User: Which surface of the target does this nanobody cover? The target is a glycine cleavage system transcriptional repressor from Rhodanobacteraceae.

Target sequence: MNRPSARAGTDNQLLIHTLTPAPRTPLLTLTKRIADAGCSLSDARVSTIGNDTSLLMLATGAWDAIAKLETALAKLGRDEELRLSHYRTGPREQTGTLLPYLVEVVAADRPGILVKVVEFFSRHDIRVEQLSSMRYQAMQTGAQMFQAQITIGIPSQIHLATLRDDFLELCDGLNLDAIMDPVKF

Starting nanobody: QVQLQESGGGLVQAGGSLRLSCAASGSTSSIKRNGWYRQAPGKEREQVAGIFGKRTKIYADSVKGRFTISRDNDTVYLQMNSLKPEDTAVYYCAASLQLLPRDGDSYDYWGQGTQVTVSS

A model of the two together, with the target as the first chain:
């Protein structure tokens, strides 16, 4: 009889995504299927944007537990007619320490703000870990505004003071008000 | 802890100008957003201007084109031109430690106010 120790450990990973129009969400069903397969839920994100809800989940487990989950998800996708996708993925590659920073940007609303900010991070090989943005009307004045809140990981070899100064100079040139500060818990 | 003190109010004829100042003291480097509010007798307090950081400015429609908010270090200004009798109010400066408003346009610190009276 084969021994379980010959298999990969609990480091097998399955990324799962669903997209549903409101008010439907398979959140309970997905979390139950992950647990029933003997997998752990390592990371999960739920976002509602406009009239749609996106669920992104990372399940981890032994190779055969992940295989069981894949079978259950294929059946769930058919039975519920869900926009569901999944694939096996690897652990995050990390070649150094990333320092978590919070970036906030605000300006009068106009096209193209976010692309300029994201382009700056891309040029510096800065990972964007989370991003949310919105357009809103200021409560009493009615002004049309744009804001974004971005969590970034700064590689430890980057000189933080220089990066921050360059970012704030970019924002000044674009008429954006911004901060870039360490994440505080 | 931040403390705010307005100055520059007074009596002015319609069509005139005033410049209000709001001096901040205490932990002023933590201030990320400033605003000017006004309250006339028997009316609700209303925001007339706001500034995010040092650049992004917003104005109420009733003062747009006549009022200008600005910030120079720890002092916030409200330049009020072409004043009208309906601008008569107590003016308050406000400050927030958050760049992005969390619950609308809430502010953490307030001054005690300065009276502006515009005569016909």
């Amino acid at each position: 009889m084969n021994r379980p120790s010959a298999r990969a450990g609990t480091d097998n990973q399955l990324l799962i995504h669903t997209l549903t129009p409101a008010p439907r969400t398979p959140l309970l069903t997905l979390t139950k299927r992950i647990a029933d397969a003997g997998c752990s839920l390592s990371d999960a994100r739920v976002s509602t944007i406009g009239n749609d809800t996106s669920l992104l989940m990372l399940a981890t487990g032994a190779w055969d537990a992940i295989a069981k989950l894949e079978t259950a998800l294929a059946k769930l996708g058919r039975d519920e007619e869900l926009r569901l996708s999944h694939y096996r993925t690897g652990p995050r590659e990390q070649t150094g320490t990333l320092l978590p920073y919070l970036v906030e940007v605000v300006a009068a609303d106009r096209p193209g703000i976010l692309v300029k900010v994201v382009e700056f991070f891309s040029r510096h090989d800065i990972r964007v870990e989370q991003l949310s943005s919105m357009r809103y009307q200021a409560m009493q004045t009615g002004a049309q505004m744009f804001q974004a809140q971005i969590t970034i990981g700064i590689p430890s070899q980057i000189h933080l003071a220089t990066l921050r100064d360059d970012f704030l100079e970019l924002c000044d040139g674009l008429n954006l008000d911004a901060i870039m500060d360490p994440v505080k818990f | 802890q931040v403390q705010l003190q307005e100055s520059g109010g007074g009596l002015v004829q319609a069509g005139g100008s005033l410049r209000l100042s709001c001096a901040a003291s205490g932990s002023t480097s933590s201030i990320k957003r400033n605003g000017w509010y006004r309250q006339a007798p028997g009316k609700e307090r209303e925001q007339v201007a706001g500034i995010f950081g040092k650049r992004t400015k917003i104005y109420a429609d009733s003062v747009k084109g006549r009022f200008t908010i600005s910030r120079d270090n720890d002092t916030v200004y409200l330049q009020m031109n072409s004043l009208k009798p309906e601008d008569t109010a107590v003016y308050y400066c406000a400050a927030s430690l958050q760049l992005l408003p969390r619950d609308g346009d809430s502010y953490d610190y307030w001054g005690q106010g300065t009276q502006v009276t515009v005569s016909s």

Model: It covers several strands, their adjoining loops and a small piece of helix, a surface mixing nonpolar, polar and acidic side chains. Every structure and every effect on binding described here is computed, not measured. Residues are numbered sequentially along each chain, not by an antibody scheme.

User: The first trial is p.Arg55Leu in the binder's CDR2, where arginine hydrogen-bonds to target Asp172 and Asn175 and, through its backbone, Asp177. Can the mutation be regarded as beneficial?

Model: No, it is predicted to be inconsequential, so the starting design remains the incumbent. Leucine rests against target Asn175 and Asp177 and keeps the backbone bond, suggesting that arginine's side-chain bonds are dispensable.

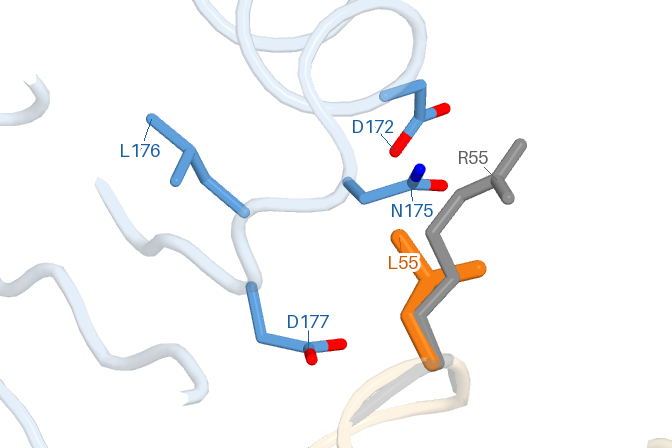
The p.Arg55Leu site, with the old side chain gray, the new one orange, and target Asp172, Asn175 and Asp177 blue. Only one of the repeated predictions is pictured each time, with dashes for its possible hydrogen bonds; the description keeps to bonds found in a majority of the models.

User: Next is p.Ile58Leu/p.Tyr59Arg/p.Leu100Thr. Binder Ile58 lies against target Thr141, Ala143 and Met145, binder Tyr59 grazes target Thr141, and CDR3's Leu100 meets target Glu104, Val106 and Gln147. Is binding worse or better?

Model: Far worse, by prediction, and the incumbent stays. The variant cannot be placed reliably on the target, so no contacts explain the loss, and no single mutation can be blamed.

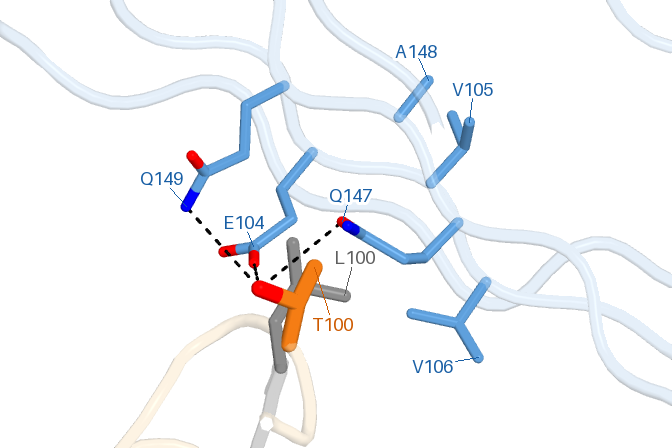
The p.Leu100Thr site with target Glu104, Val106, Gln147 and Gln149.

User: In p.Lys32Trp/p.Phe52Gly/p.Leu100Gln, the original CDR1 lysine touches target Ile179, the CDR2 phenylalanine covers target Val106 and Met145, and the leucine sits as before. Does this variant outperform the incumbent?

Model: No, it is predicted to underperform by a wide margin and is dropped. Again no trustworthy arrangement emerges. Removing an aromatic ring from a nonpolar patch could be costly, but the three effects cannot be separated.

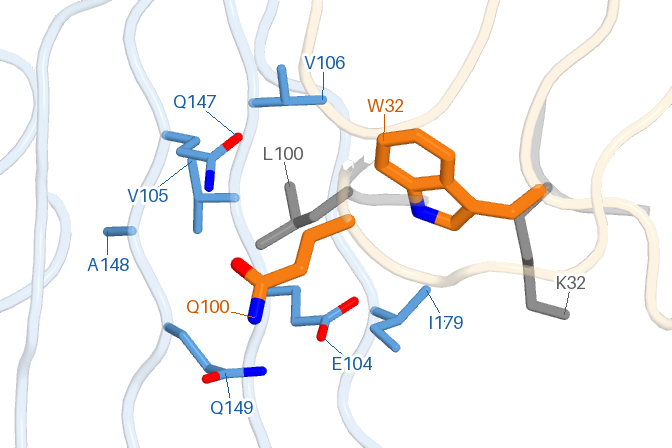
The p.Lys32Trp/p.Leu100Gln sites, overlaid on the earlier design's pose, with target Glu104, Gln147 and Ile179.

User: Compare p.Leu100Val alone with the incumbent, whose leucine contacts target Glu104, Val106 and Gln147. Which binds more tightly?

Model: Neither; they look equivalent in the prediction, so leucine stays. Valine contacts target Glu104, Gln147 and Gln149 and adds a backbone hydrogen bond to that glutamate, while binder Asp105 loses its bond to target Met139. A smaller aliphatic side chain apparently suffices.

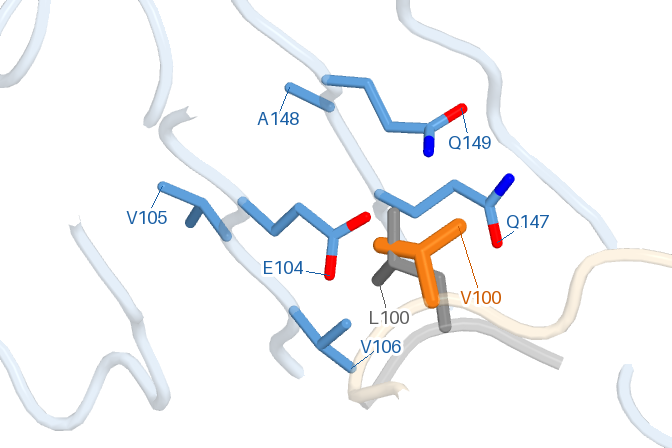
The p.Leu100Val site with target Glu104, Gln147 and Gln149.

User: In CDR3, p.Pro101Val replaces a proline that only brushes target Tyr136 and Gln147. Where does this variant stand relative to the incumbent?

Model: Ahead in predicted binding, making it the new incumbent. Valine settles against target Tyr136, and its backbone hydrogen-bonds to target Gln147, with some reshuffling of neighboring contacts. Proline lacks an amide hydrogen and restricts the backbone, so replacing it probably lets the loop engage this strand.

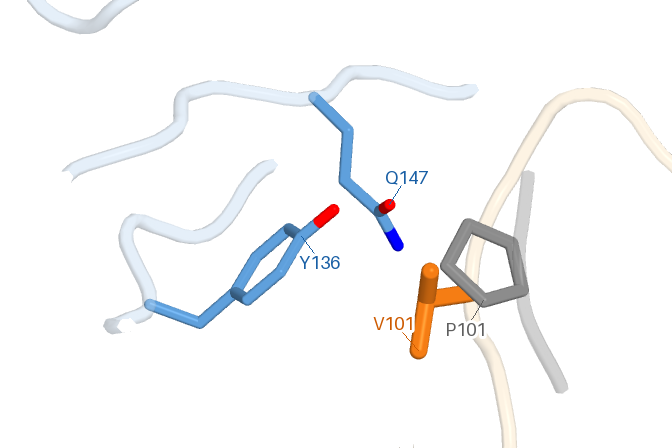
The p.Pro101Val site with target Tyr136 and Gln147.

User: CDR2's Gly53 hardly reaches target Asp177. Indicate whether p.Gly53Leu raises, lowers or preserves binding.

Model: It raises predicted binding and is carried forward. Leucine presses against target Asp177, and binder Arg55 gains a hydrogen bond to the backbone of target Leu176. The side chain likely adds contact surface, and losing a flexible glycine may also steady the loop.

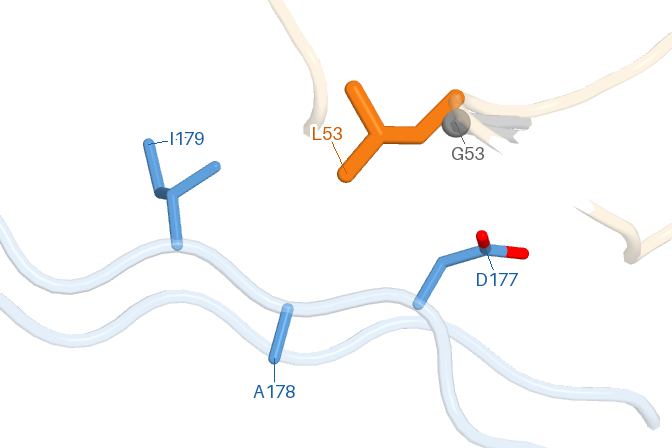
The p.Gly53Leu site with target Asp177, Ala178 and Ile179.

User: Now take p.Phe52Trp/p.Arg55His/p.Arg102Tyr. Binder Phe52 covers target Val106 and Met145. Binder Arg55 forms a salt bridge with target Asp172 and hydrogen bonds with target Asn175, Leu176 and Asp177. CDR3's Arg102, initially paired with target Glu104, now only skims it and target Gln149. Can this set be regarded as beneficial?

Model: Yes, it is computed to benefit binding, and all three mutations enter the incumbent. Tryptophan keeps both nonpolar contacts and also reaches target Asp177. Histidine hydrogen-bonds to target Asp172, retains the backbone bond and lies along target Asn175 to Asp177, while tyrosine makes scant contact. Binder Leu53 gains a backbone bond to target Asp177, though binder Ile58 leaves target Met145. A closer CDR2 fit is plausible, but no mutation earns individual credit.

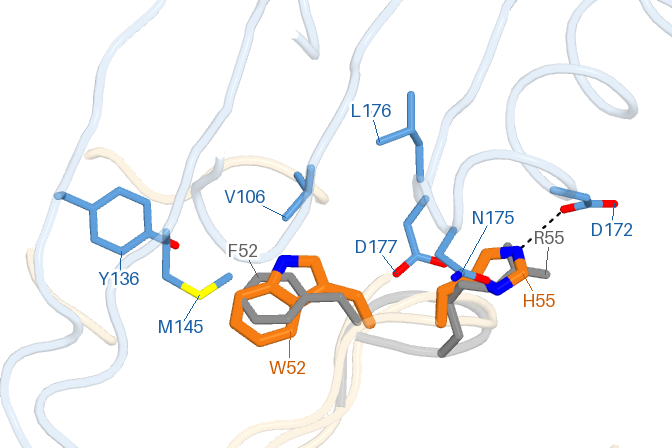
The p.Phe52Trp/p.Arg55His sites with target Val106, Met145, Asp172 and Asp177.

User: Binder Ile58 still rests on target Thr141 and Ala143. Is binding worse or better with p.Ile58Trp?

Model: Worse, as modelled, so isoleucine stays. Tryptophan instead contacts target Ala138 and Met139, hydrogen-bonding to the alanine's backbone. Meanwhile, binder framework Gln47 loses its hold on target Gln140, and binder Leu53 loses its backbone bond. The bulky ring seems to disturb more than it adds.

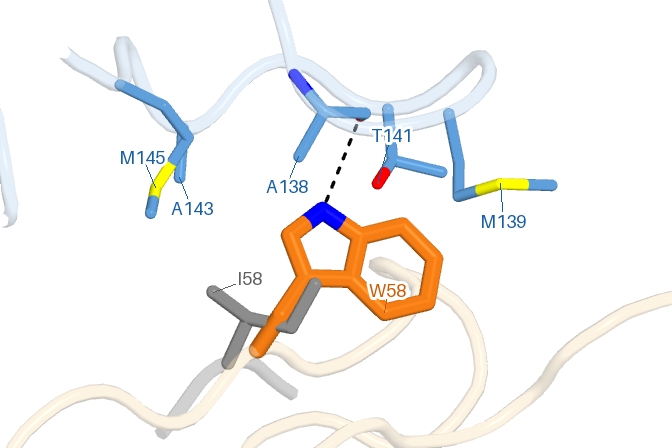
The p.Ile58Trp site with target Ala138, Met139, Thr141 and Ala143.

User: Binder Tyr102 makes only glancing contact with target Gln147 and Gln149. Does p.Tyr102Gln outperform the incumbent?

Model: No, they are expected to bind alike, and tyrosine is kept. Glutamine finds no lasting partner on the target, which suggests that the ring contributes little.

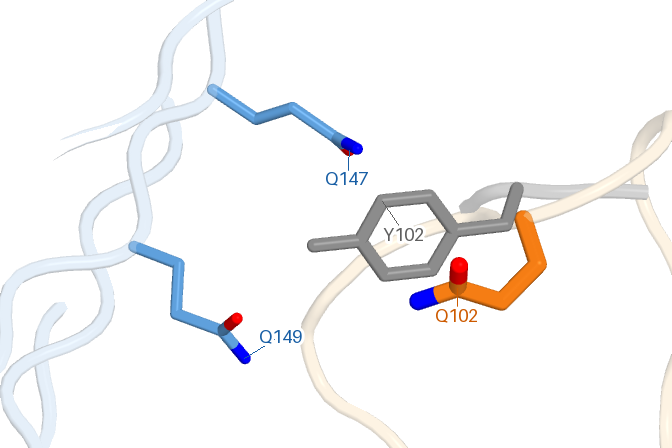
The p.Tyr102Gln site with target Gln147 and Gln149.

User: Consider p.Leu99Tyr/p.Leu100Trp/p.Asp105Glu in CDR3. Binder Leu99 touches target Glu104 and Val106, and binder Leu100 touches target Glu104, Gln147 and Gln149. Binder Asp105 meets target Ala138 and bonds to the backbone of target Met139. Which binds more tightly, variant or incumbent?

Model: The incumbent, by a large predicted margin, so it stays. Tyrosine adds hydrogen bonds to the target backbone at Asp177 and Ala178, tryptophan spreads over target Met134 and Gln147 to Gln149, and glutamate keeps the aspartate's contacts. Binder Leu53 loses its backbone bond. The contacts do not readily explain so large a drop, though two bigger rings might strain the fit.

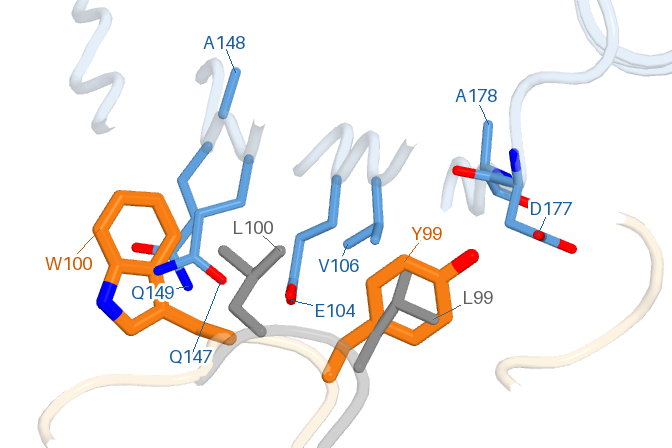
The p.Leu99Tyr/p.Leu100Trp sites with target Glu104, Val106, Gln147 and Asp177.

User: Binder His55 bonds to target Asp172 and lies along target Asn175 to Asp177. Where does p.His55Asp stand relative to the incumbent?

Model: Behind it in predicted binding, so histidine remains. Aspartate keeps its backbone bond but brings negative charge close to target Asp172 and Asp177, and binder Leu53's backbone bond disappears. Since leucine matches arginine in an earlier trial, repulsion is a likelier cause than any need for positive charge.

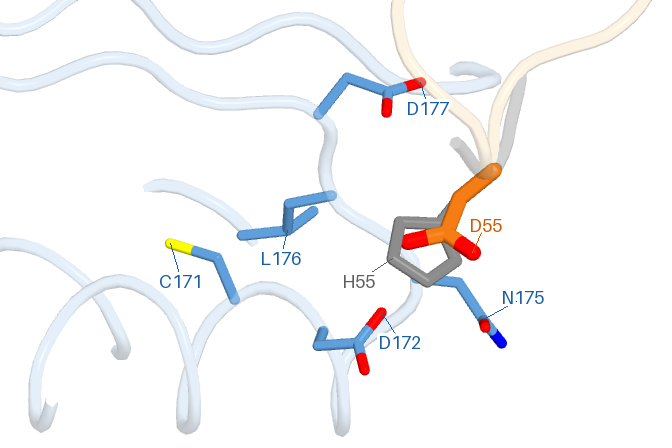
The p.His55Asp site with target Asp172, Asn175 and Asp177.

User: Binder Leu53 leans on target Asp177 and makes a backbone bond to it. Does p.Leu53Ile raise, lower or preserve binding?

Model: It preserves computed binding, leaving the incumbent in place. Isoleucine keeps both interactions, so the exact branching seems unimportant. Extra contacts elsewhere, including binder Lys32 with target Ile179, bring no evident advantage.

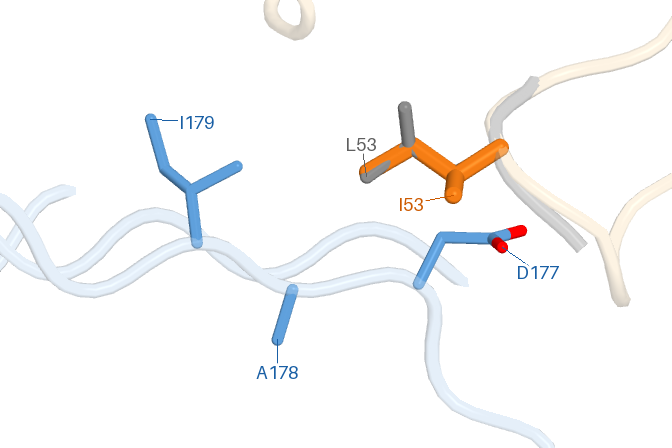
The p.Leu53Ile site with target Asp177, Ala178 and Ile179.

User: With p.Tyr102Arg, the original arginine replaces the tyrosine that skims target Gln147 and Gln149. Can that be regarded as beneficial?

Model: No, it is inconsequential in the prediction, and tyrosine stays. Arginine scarcely reaches target Gln149. This reversal suggests that the earlier triple mutation owes its gain to one or both CDR2 changes.

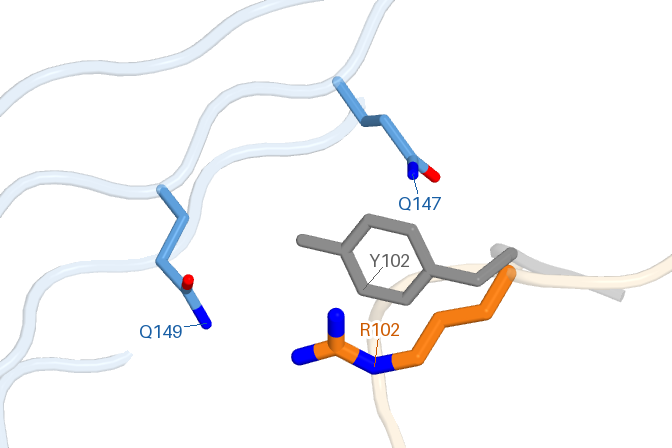
The p.Tyr102Arg site with target Gln147 and Gln149.

User: Binder Leu100 sits against target Glu104, Gln147 and Gln149. Is binding worse or better with p.Leu100Glu?

Model: It is predicted to be worse, and the mutation is dropped. Glutamate keeps those neighbors and adds a hydrogen bond to the backbone of target Gln149, but its charge lies near target Glu104. Repulsion probably outweighs the bond, consistent with uncharged valine being tolerated.

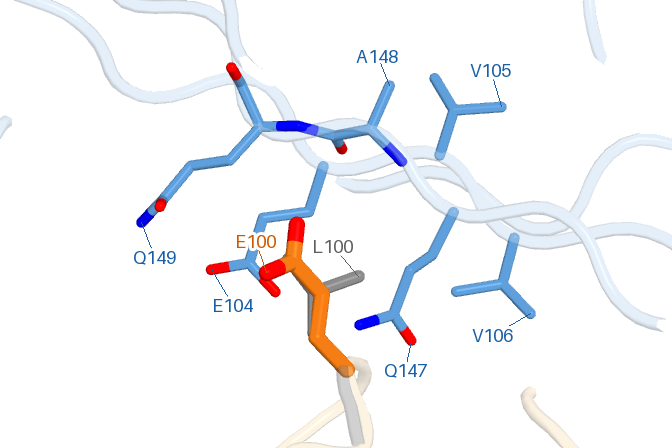
The p.Leu100Glu site with target Glu104, Gln147 and Gln149.

User: CDR2's Thr56 touches target Ala107 and Met145 and bonds to target Asp177 through both side chain and backbone. Does p.Thr56Phe outperform the incumbent?

Model: No, their modelled binding is alike, so threonine stays. Phenylalanine gives up the hydroxyl's bond, keeps the backbone bond and adds contact with target Val106 and Ala108. Binder Gly104 also gains a backbone bond to target Tyr136. The gains may simply offset the loss.

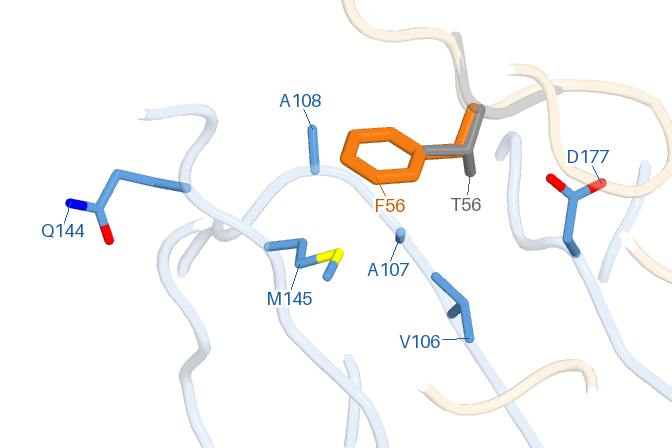
The p.Thr56Phe site with target Val106, Ala107, Ala108, Met145 and Asp177.

User: Binder Val101 rests on target Tyr136 and makes a backbone bond to target Gln147. Compare p.Val101Pro with the incumbent: which binds more tightly?

Model: The incumbent does, by prediction, and valine is retained. Proline loses the bond and makes only faint contact with both target residues, supporting the idea that this position needs a backbone free to pair with the strand.

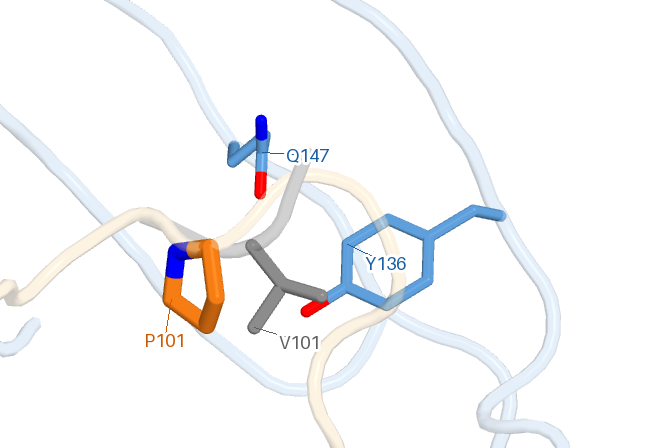
The p.Val101Pro site with target Tyr136 and Gln147.

User: Which design is best overall?

Model: The one carrying p.Phe52Trp/p.Gly53Leu/p.Arg55His/p.Pro101Val/p.Arg102Tyr. It is predicted to bind far better than the start, with a confidently modelled interface.

Final nanobody: QVQLQESGGGLVQAGGSLRLSCAASGSTSSIKRNGWYRQAPGKEREQVAGIWLKHTKIYADSVKGRFTISRDNDTVYLQMNSLKPEDTAVYYCAASLQLLVYDGDSYDYWGQGTQVTVSS

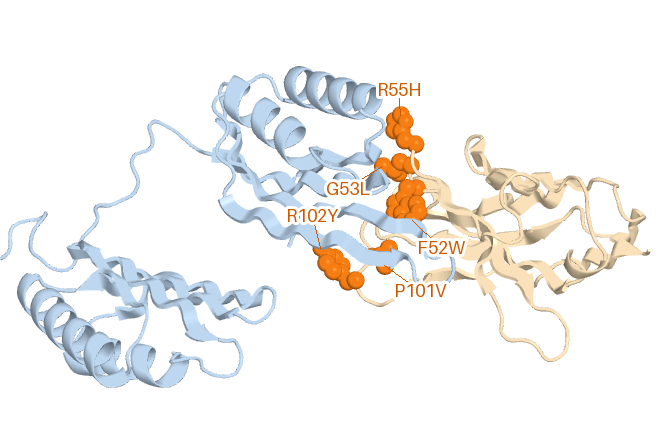
The whole final complex, with the target pale blue, the binder pale orange and side chains that differ from the start as orange spheres.

User: What does this target want from a binder?

Model: The predictions favor a CDR2 whose backbone, from positions 53 to 56, hydrogen-bonds to target Asp177. Around it they favor an aromatic at binder position 52 over target Val106 and Met145, leucine or isoleucine at 53, and a non-acidic residue such as histidine at 55. Threonine or phenylalanine serves at 56. Binder Lys54 forms a salt bridge with target Asp172, while binder Gln47, Ile58 and Asp105 hold the target's Ala138 to Ala143 stretch, although binder positions 47 and 54 are untested.

In CDR3, they favor modest aliphatic side chains: leucine at 99, leucine or valine at 100, and valine at 101, with latitude at 102. They disfavor acids at binder positions 55 and 100, proline at 101 and tryptophan at 58. Glycine at 52 and large aromatics at 99 and 100 also warrant caution, though that evidence comes only from combined mutations.